# Side-chain swaps in a minibinder against S-adenosylmethionine decarboxylase

The target is the S-adenosylmethionine decarboxylase proenzyme from Bacteroidota, the precursor of an enzyme of polyamine synthesis. The site is mostly the face of a β-sheet, together with the loops around it.

Target sequence: MNELGLHILMEFNDCSLDILNDLESLEVAMNDAAAASKATIIKSVFHQFSPQGVTGVVVVAESHLAIHTWPEHGYAAVDFFTCNLKMDYKKAYDLLVERLNSKNHNFKSIKRGLIVSKSLENELSNS

Starting binder, a helical protein of 85 residues: GKDELSEEEERELLAAAMGASAYLHVQAGKDSEIIREFGRNFIKVFLGDEDDEEVAKLANDEEGLKKLFEIFKEAYERFLEFIRS

Structure prediction before any mutation:
Amino acid sequence: MNELGLHILMEFNDCSLDILNDLESLEVAMNDAAAASKATIIKSVFHQFSPQGVTGVVVVAESHLAIHTWPEHGYAAVDFFTCNLKMDYKKAYDLLVERLNSKNHNFKSIKRGLIVSKSLENELSNS
Amino acid sequence: GKDELSEEEERELLAAAMGASAYLHVQAGKDSEIIREFGRNFIKVFLGDEDDEEVAKLANDEEGLKKLFEIFKEAYERFLEFIRS
């Protein structure tokens, strides 16, 4: 009915550096995170950067999960976008805390289509 | 089963997902340092294993950063269309 989606921006700091540069381990972790959220995986694509760092996407029905790592900072950003509000993104988050061995982590949820942006309001006022 | 995506299609999907991530983090008010890191990696995927000097120029120059943001916005819109289809 609504085309409203939910964006979860997960930040994982103080992760194990070797894990953040290990494409195969990250692919497994992200696929497992998608499964833990009760998603049906369609495909995944991962890319290893030189000299280090990984980006990957797991495409699921009506959603996606993406990971971007910076081993040099011990940091990973994981984005969880879903049009299915029943998906258990918190299970995915908890799993990733353990798989990335993150010592400092948080997430923020944003509803697509209901984002109240100061930038947008300012732009409209300036028009 | 057999993979359905070519190398080019995989590259485009990764670029769209990275752009979408970068755009969302900007909308969430993230620090410009993180946005520049997204930008560097986005450029590497878009340009291949290319030229670190060109990557640095686009990601560190204020004009280049504005262009990257517009590209991120377009990538986000394309990614939403992909997911909805």

All structures and binding outcomes here were estimated by computation, and none was measured. Each candidate was built on the best design so far, the baseline, and compared with it. Every swap is in the binder.

## Ala28Gly + Lys44Asn

Under Ala28Gly + Lys44Asn, predicted affinity moved downward. In helix 1, Ala28 had only grazed target Leu9, Lys108 and Ile110, whereas glycine made a backbone hydrogen bond to Lys108. In helix 2, Asn44 still lay against target Phe49 but lost the lysine's hydrogen bond to the Ser50 backbone. The binder also shifted. Either that lost bond or glycine's poor helix propensity could have been responsible.

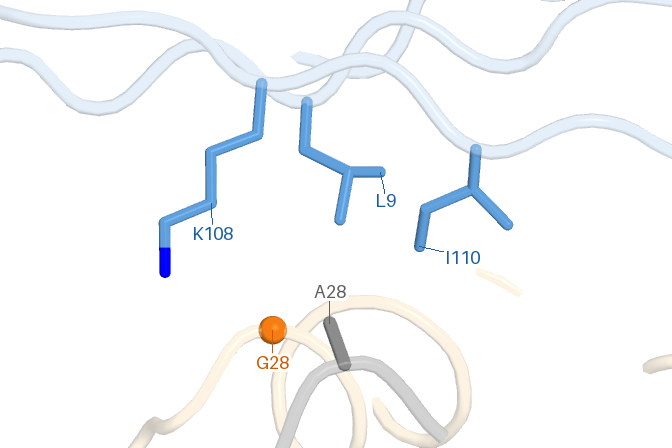
Ala28Gly near target Leu9, Lys108 and Ile110, with the old side chain gray, the new one orange and target residues blue. Dashes in these pictures mark polar contacts in a single prediction; the discussion ignores those that don't recur across predictions.

## Leu24Gln

Introduced into the binder, Leu24Gln left the computed affinity about the same. This helix 1 leucine had rested on target His7 and Leu9. Glutamine kept His7 and hydrogen-bonded to it, but let go of Leu9, so a polar gain may have offset a hydrophobic loss.

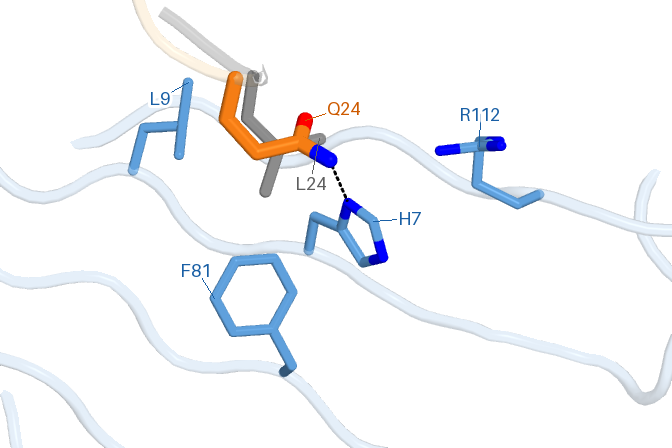
Leu24Gln with target His7, Leu9, Phe81 and Arg112.

## Ser21Tyr

The Ser21Tyr change was predicted to hurt binding. From helix 1, the serine had hydrogen-bonded to target His68 and Asp79 in the middle of the sheet. With tyrosine, the binder could not be placed reliably, so there were no new contacts to read. The ring was probably too large for a spot that suited a short hydroxyl side chain.

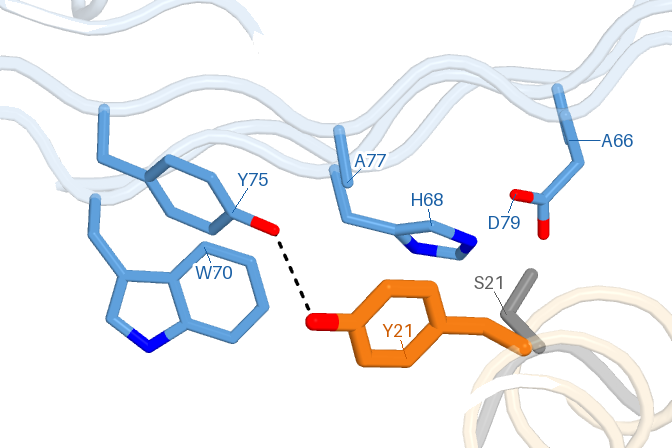
Ser21Tyr with target Ala66, His68, Trp70 and Asp79.

## Leu24Ile + Phe38Ile

In the Leu24Ile + Phe38Ile variant, modelled recognition of the target was poorer than in the baseline. Ile24 kept target His7 and Leu9 and added Ile110. In helix 2, Phe38 had spanned target His68 and Trp70, but isoleucine reached only Trp70, and the binder moved. I suspect the missing aromatic ring, although the swaps were not separated.

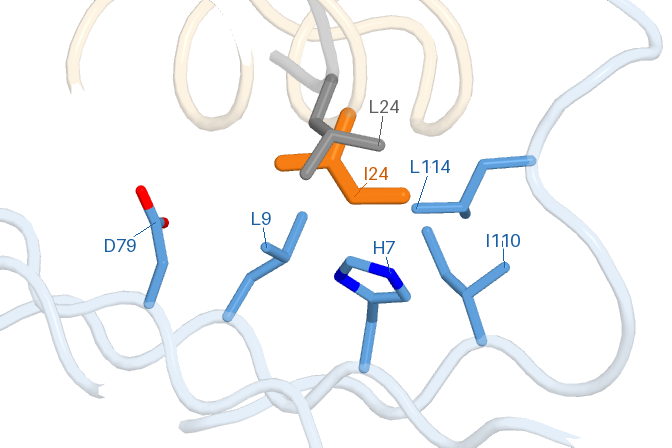
Leu24Ile with target His7, Leu9 and Ile110.

## Leu80Met

My guess from the prediction was that Leu80Met left binding essentially unchanged. Leu80, in helix 4, had touched target Phe81, and the longer, more flexible methionine reached His7 and Arg112 as well. The extra reach brought no evident benefit, and the starting design remained the baseline.

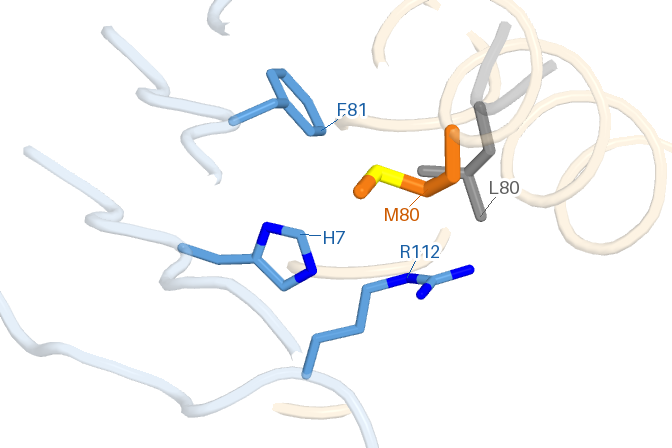
Leu80Met with target His7, Phe81 and Arg112.

## Glu37Leu

For Glu37Leu, the computed call was better. This helix 2 glutamate had hydrogen-bonded to target Trp70 and His73, but it also sat near the like charge of target Glu72. Leucine gave up those bonds and lay against both rings. Removing the repulsion and covering the rings with a nonpolar side chain probably outweighed the loss. This became the baseline.

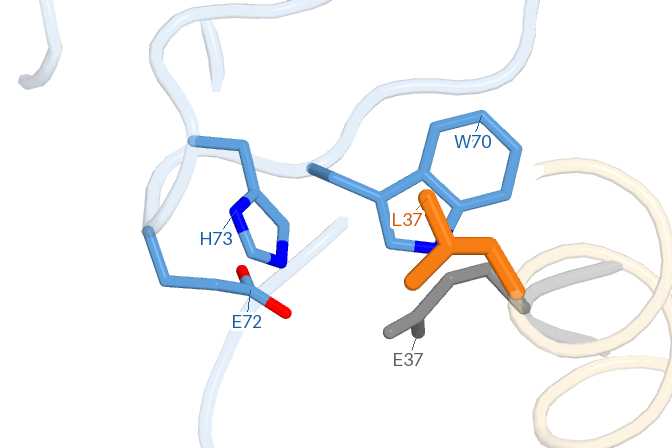
Glu37Leu with target Trp70, Glu72 and His73.

## Glu10Leu

Under Glu10Leu, the binder's expected affinity fell. In the baseline, this helix 1 glutamate formed a salt bridge with target Lys43 while resting on Val45. Leucine kept only Val45, and binder Leu5 also came off Lys43. A charge partner seemed to be worth more here than added hydrophobicity.

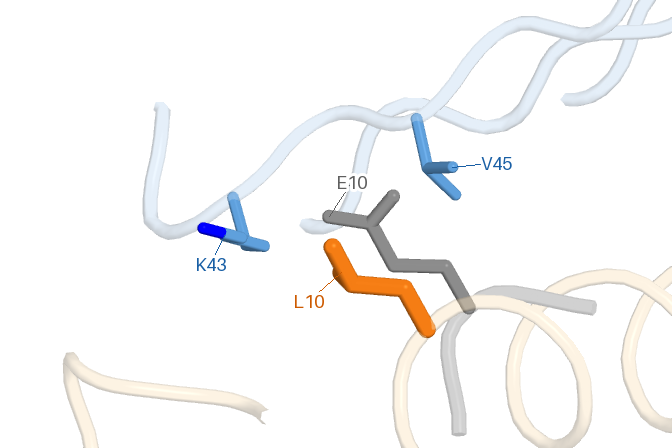
Glu10Leu with target Lys43 and Val45.

## Ala17Val + Leu24Val

Introducing Ala17Val + Leu24Val roughly conserved the predicted affinity. Ala17 in helix 1 had been in marginal contact with target Val57 and His68, and valine settled onto Val57. Val24 kept target His7 and Leu9 and added Phe81. Meanwhile, binder Arg84 lost its hold on target Ala61, which may have cancelled any gain.

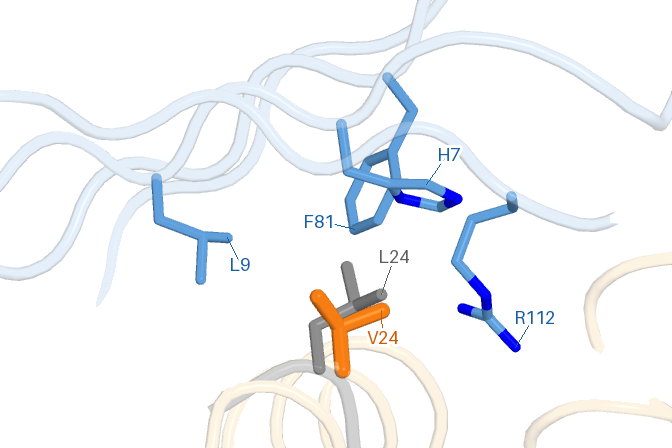
Leu24Val with target His7, Leu9 and Phe81.

## Asp3Glu

The Asp3Glu change was neutral for modelled binding. Both acids, in the binder's N-terminal loop, only skimmed target Lys43. An extra methylene kept the same charge and created no new interaction.

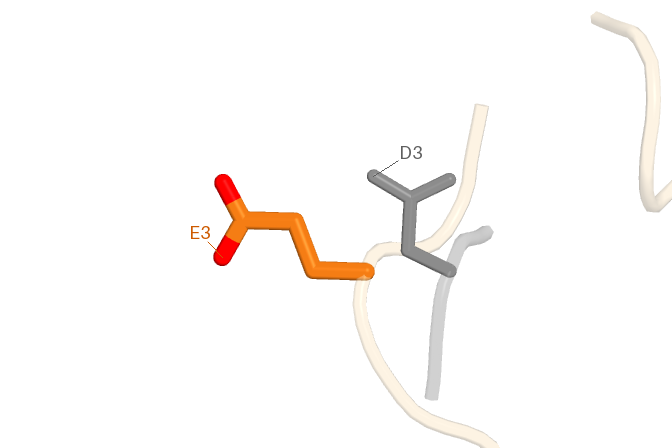
Asp3Glu, with no target residue near enough to be drawn.

## Lys2Ile + Leu24Ala

With Lys2Ile + Leu24Ala, predicted recognition improved over the baseline. Lys2 in the N-terminal loop had no lasting partner, while isoleucine found hydrophobic company in target Ile42. Ala24 kept target His7 and gave up Leu9. Elsewhere in helix 1, Leu13 moved from target Val57 to Val59, and Met18 left target His68. The new contact, a reseated helix or both could explain the gain. Both swaps were carried forward.

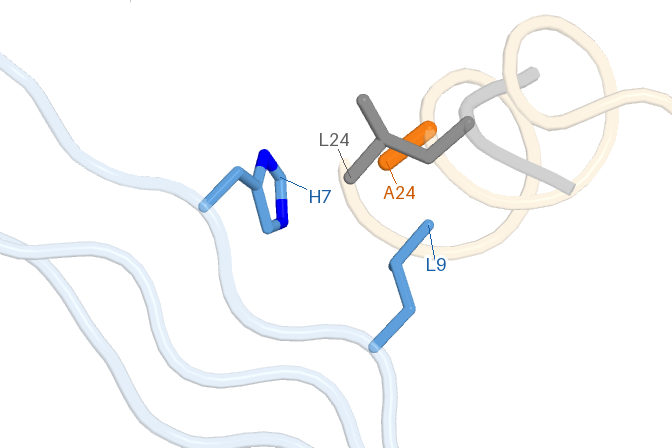
Leu24Ala with target His7 and Leu9.

## Glu77Gln + Leu80Met

My reading of the model was that Glu77Gln + Leu80Met made little difference to binding. Position 77 in helix 4 only brushed target Arg112, whether charged or not. Leu80 now lay loosely near target Val59 and Ser63, and methionine engaged both, while binder Ala24 lost target His7. The baseline was kept.

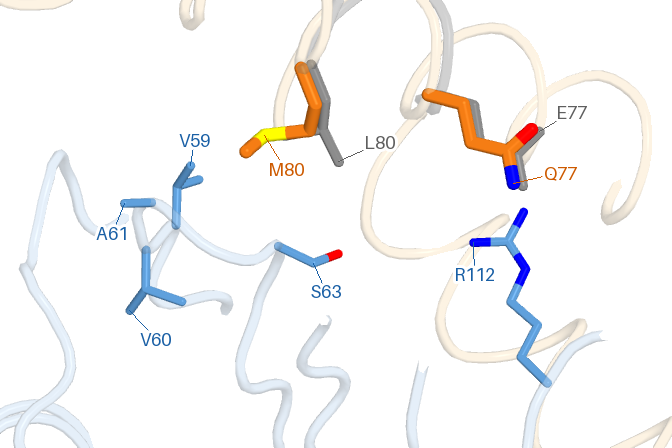
Glu77Gln + Leu80Met with target Val59, Ser63 and Arg112.

## Asn41Asp

Asn41Asp drew a predicted call of worse. The helix 2 asparagine had rested on target Phe49. Aspartate turned to target Trp70 and hydrogen-bonded to it, and the binder shifted. A carboxylate is costly to strip of water among aromatic rings, and one hydrogen bond may not have repaid that cost.

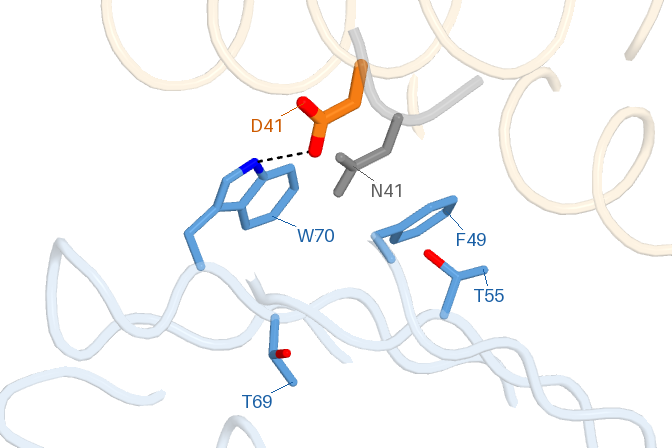
Asn41Asp with target Phe49, Thr55 and Trp70.

## Met18Ile

Under Met18Ile, computed affinity hardly moved. Methionine in helix 1 had contacted target Thr55, and isoleucine added His68. However, binder Ile2 left target Ile42, and binder Glu10 lost its salt bridge to target Lys43. It looked like a trade between the center of the site and its edge.

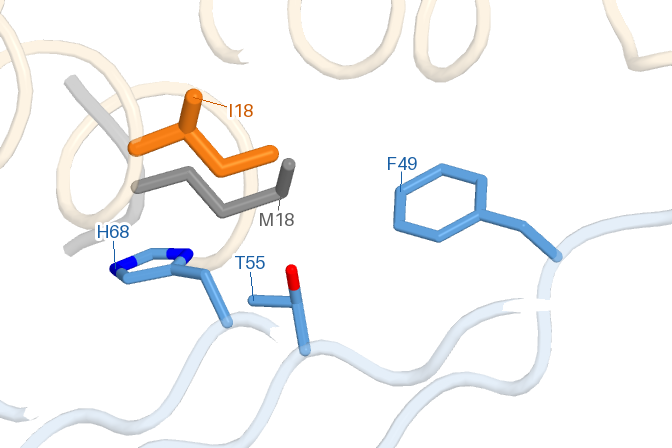
Met18Ile with target Phe49, Thr55 and His68.

## Lys30Arg

Placed in the binder, Lys30Arg compromised the predicted affinity. Lys30, in the loop after helix 1, had formed a salt bridge with target Glu11. Arginine kept the bridge but brought its broader charged group close to target Lys108. The binder shifted, and its Ile2 came off target Ile42. Repulsion from Lys108 was a plausible cause.

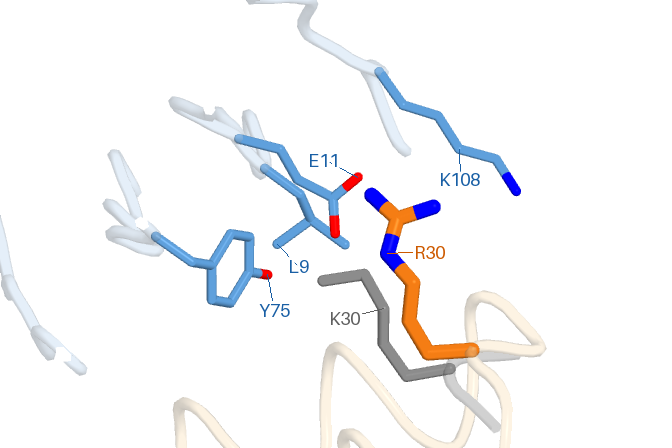
Lys30Arg with target Glu11 and Lys108.

## His25Phe + Phe38Val

The His25Phe + Phe38Val change was expected to hurt binding. At position 25 in helix 1, phenylalanine exchanged the histidine's contact with target Leu9 for one with Ala77. Val38 kept target Trp70 but lost His68, as isoleucine had. That repetition suggested a need for the ring at 38, though a second swap was present both times.

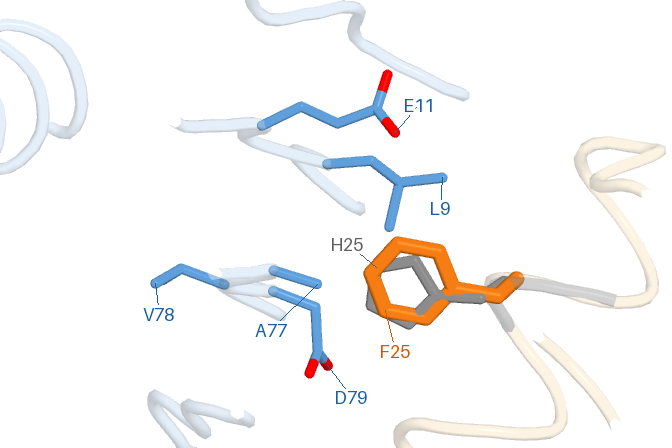
His25Phe with target Leu9, Ala77 and Asp79.

## Ala24Leu + Leu37Phe

In the Ala24Leu + Leu37Phe variant, modelled recognition was far poorer than in the baseline. Leu24 regained target Leu9 alongside His7, and Phe37 touched the same target Trp70 and His73 as leucine had. The binder shifted, and its Glu10 lost the salt bridge to target Lys43. Added bulk may have pushed the helices out of place, but the blame could not be assigned to either swap.

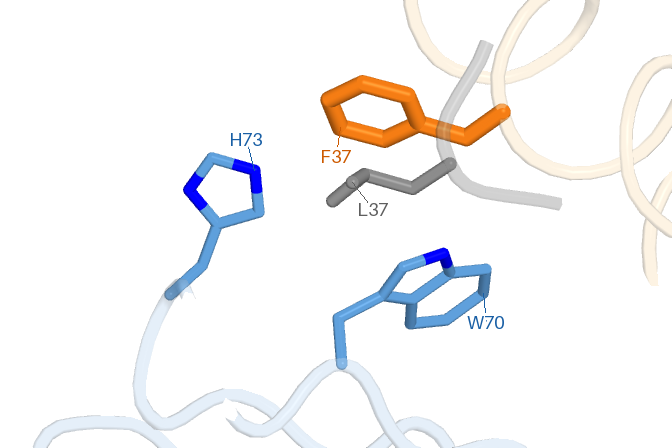
Leu37Phe with target Trp70 and His73.

## Asp49Thr + Leu80Met

Going by the prediction, my guess was that Asp49Thr + Leu80Met strengthened binding. Asp49, in the loop after helix 2, had touched target Ser50. Threonine made no lasting contact, and binder Glu50 took over that partner. Met80 firmed up the contact with target Val59, and binder Arg84 gained a hydrogen bond to the target Glu62 backbone. Since Leu80Met had appeared in neutral candidates before, the gain may have needed Thr49 or the combination. The pair entered the baseline.

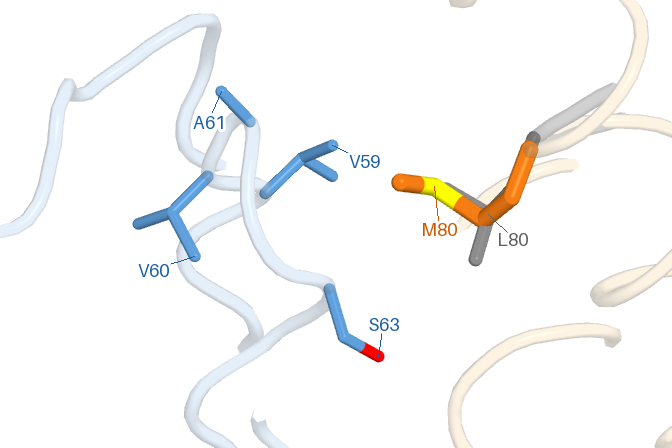
Leu80Met with target Val59, Val60, Ala61 and Ser63.

## Asn41Asp + Val45Met

The computed call on Asn41Asp + Val45Met was worse. Asp41 again hydrogen-bonded to target Trp70, this time keeping Phe49. Met45 in helix 2 touched target His47 and Phe49, just as valine had. Binder Ala28 and Arg84 lost their hydrogen bonds to the target. Because Asn41Asp had also done worse alone, its charge was the likelier cause.

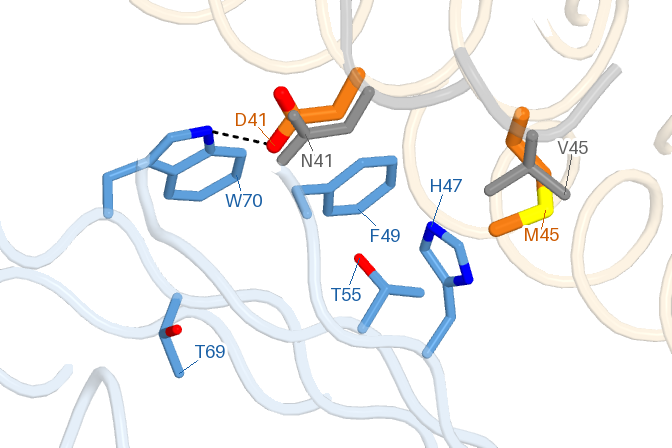
Asn41Asp + Val45Met with target His47, Phe49 and Trp70.

## Glu81Ala + Ile83Leu

Under Glu81Ala + Ile83Leu, predicted affinity dropped. Position 81 in helix 4 had no persistent target contact before or after. Ile83 had lightly touched target Ile42 and Val59, and leucine sat more firmly on Val59. Those local contacts did not explain the drop. Binder Arg84 did lose its bonds to the target backbone at Ala61 and Glu62, and binder Ala28 lost its bond to target Lys108, which may have mattered more.

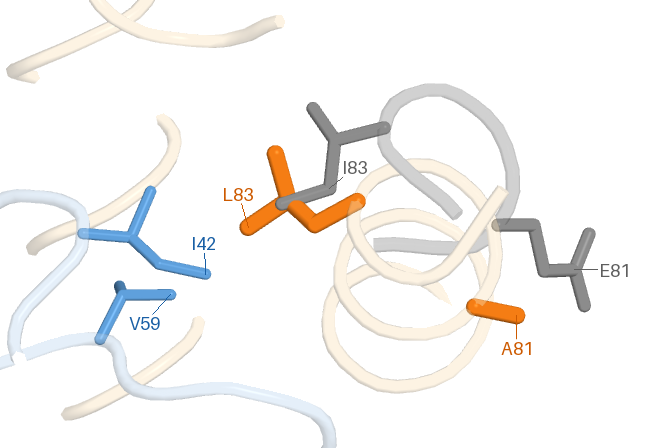
Glu81Ala + Ile83Leu with target Ile42 and Val59.

## The final design

The best design was the Asp49Thr + Leu80Met candidate, which in full carried Lys2Ile + Leu24Ala + Glu37Leu + Asp49Thr + Leu80Met. It was predicted to bind far better than the start, and its interface was modelled with confidence.

Final sequence: GIDELSEEEERELLAAAMGASAYAHVQAGKDSEIIRLFGRNFIKVFLGTEDDEEVAKLANDEEGLKKLFEIFKEAYERFMEFIRS

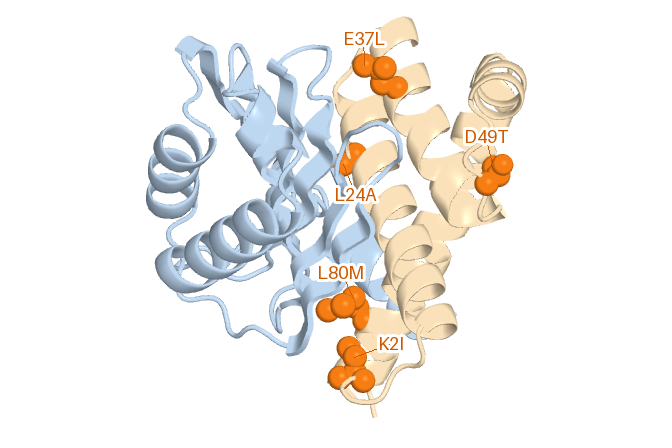
The final complex, with the target pale blue, the binder pale orange and side chains that differ from the start shown as orange spheres.

## What this target wants from a binder

The predictions favored a helix laid across the sheet, with nonpolar binder residues at 14, 17 and 18 covering target Val45, His47, Thr55 and Val57. At its center they favored a small hydrogen-bonding residue, binder Ser21, facing target His68 and Asp79. Binder position 24 accepted several side chains, with alanine in the best design.

Along helix 2, they favored leucine at 37 against target Trp70 and His73, neutral Asn41 by target Phe49 and, less certainly, Phe38 across target His68 and Trp70. At the edges, they favored salt bridges from binder Glu10 to target Lys43 and from binder Lys30 to target Glu11. The best design also placed Ile2 on target Ile42, Met80 on target Val59 and Arg84 on the target backbone at Ala61 and Glu62, though none was shown to help by itself.

The predictions argued against a bulky ring at binder position 21, acids at 37 or 41, leucine in place of Glu10 and arginine at 30. Phenylalanine at 37 with leucine restored at 24 was especially disfavored. Extra contacts at a swapped residue often brought no predicted gain, so each swap is best judged by what happens across the whole interface.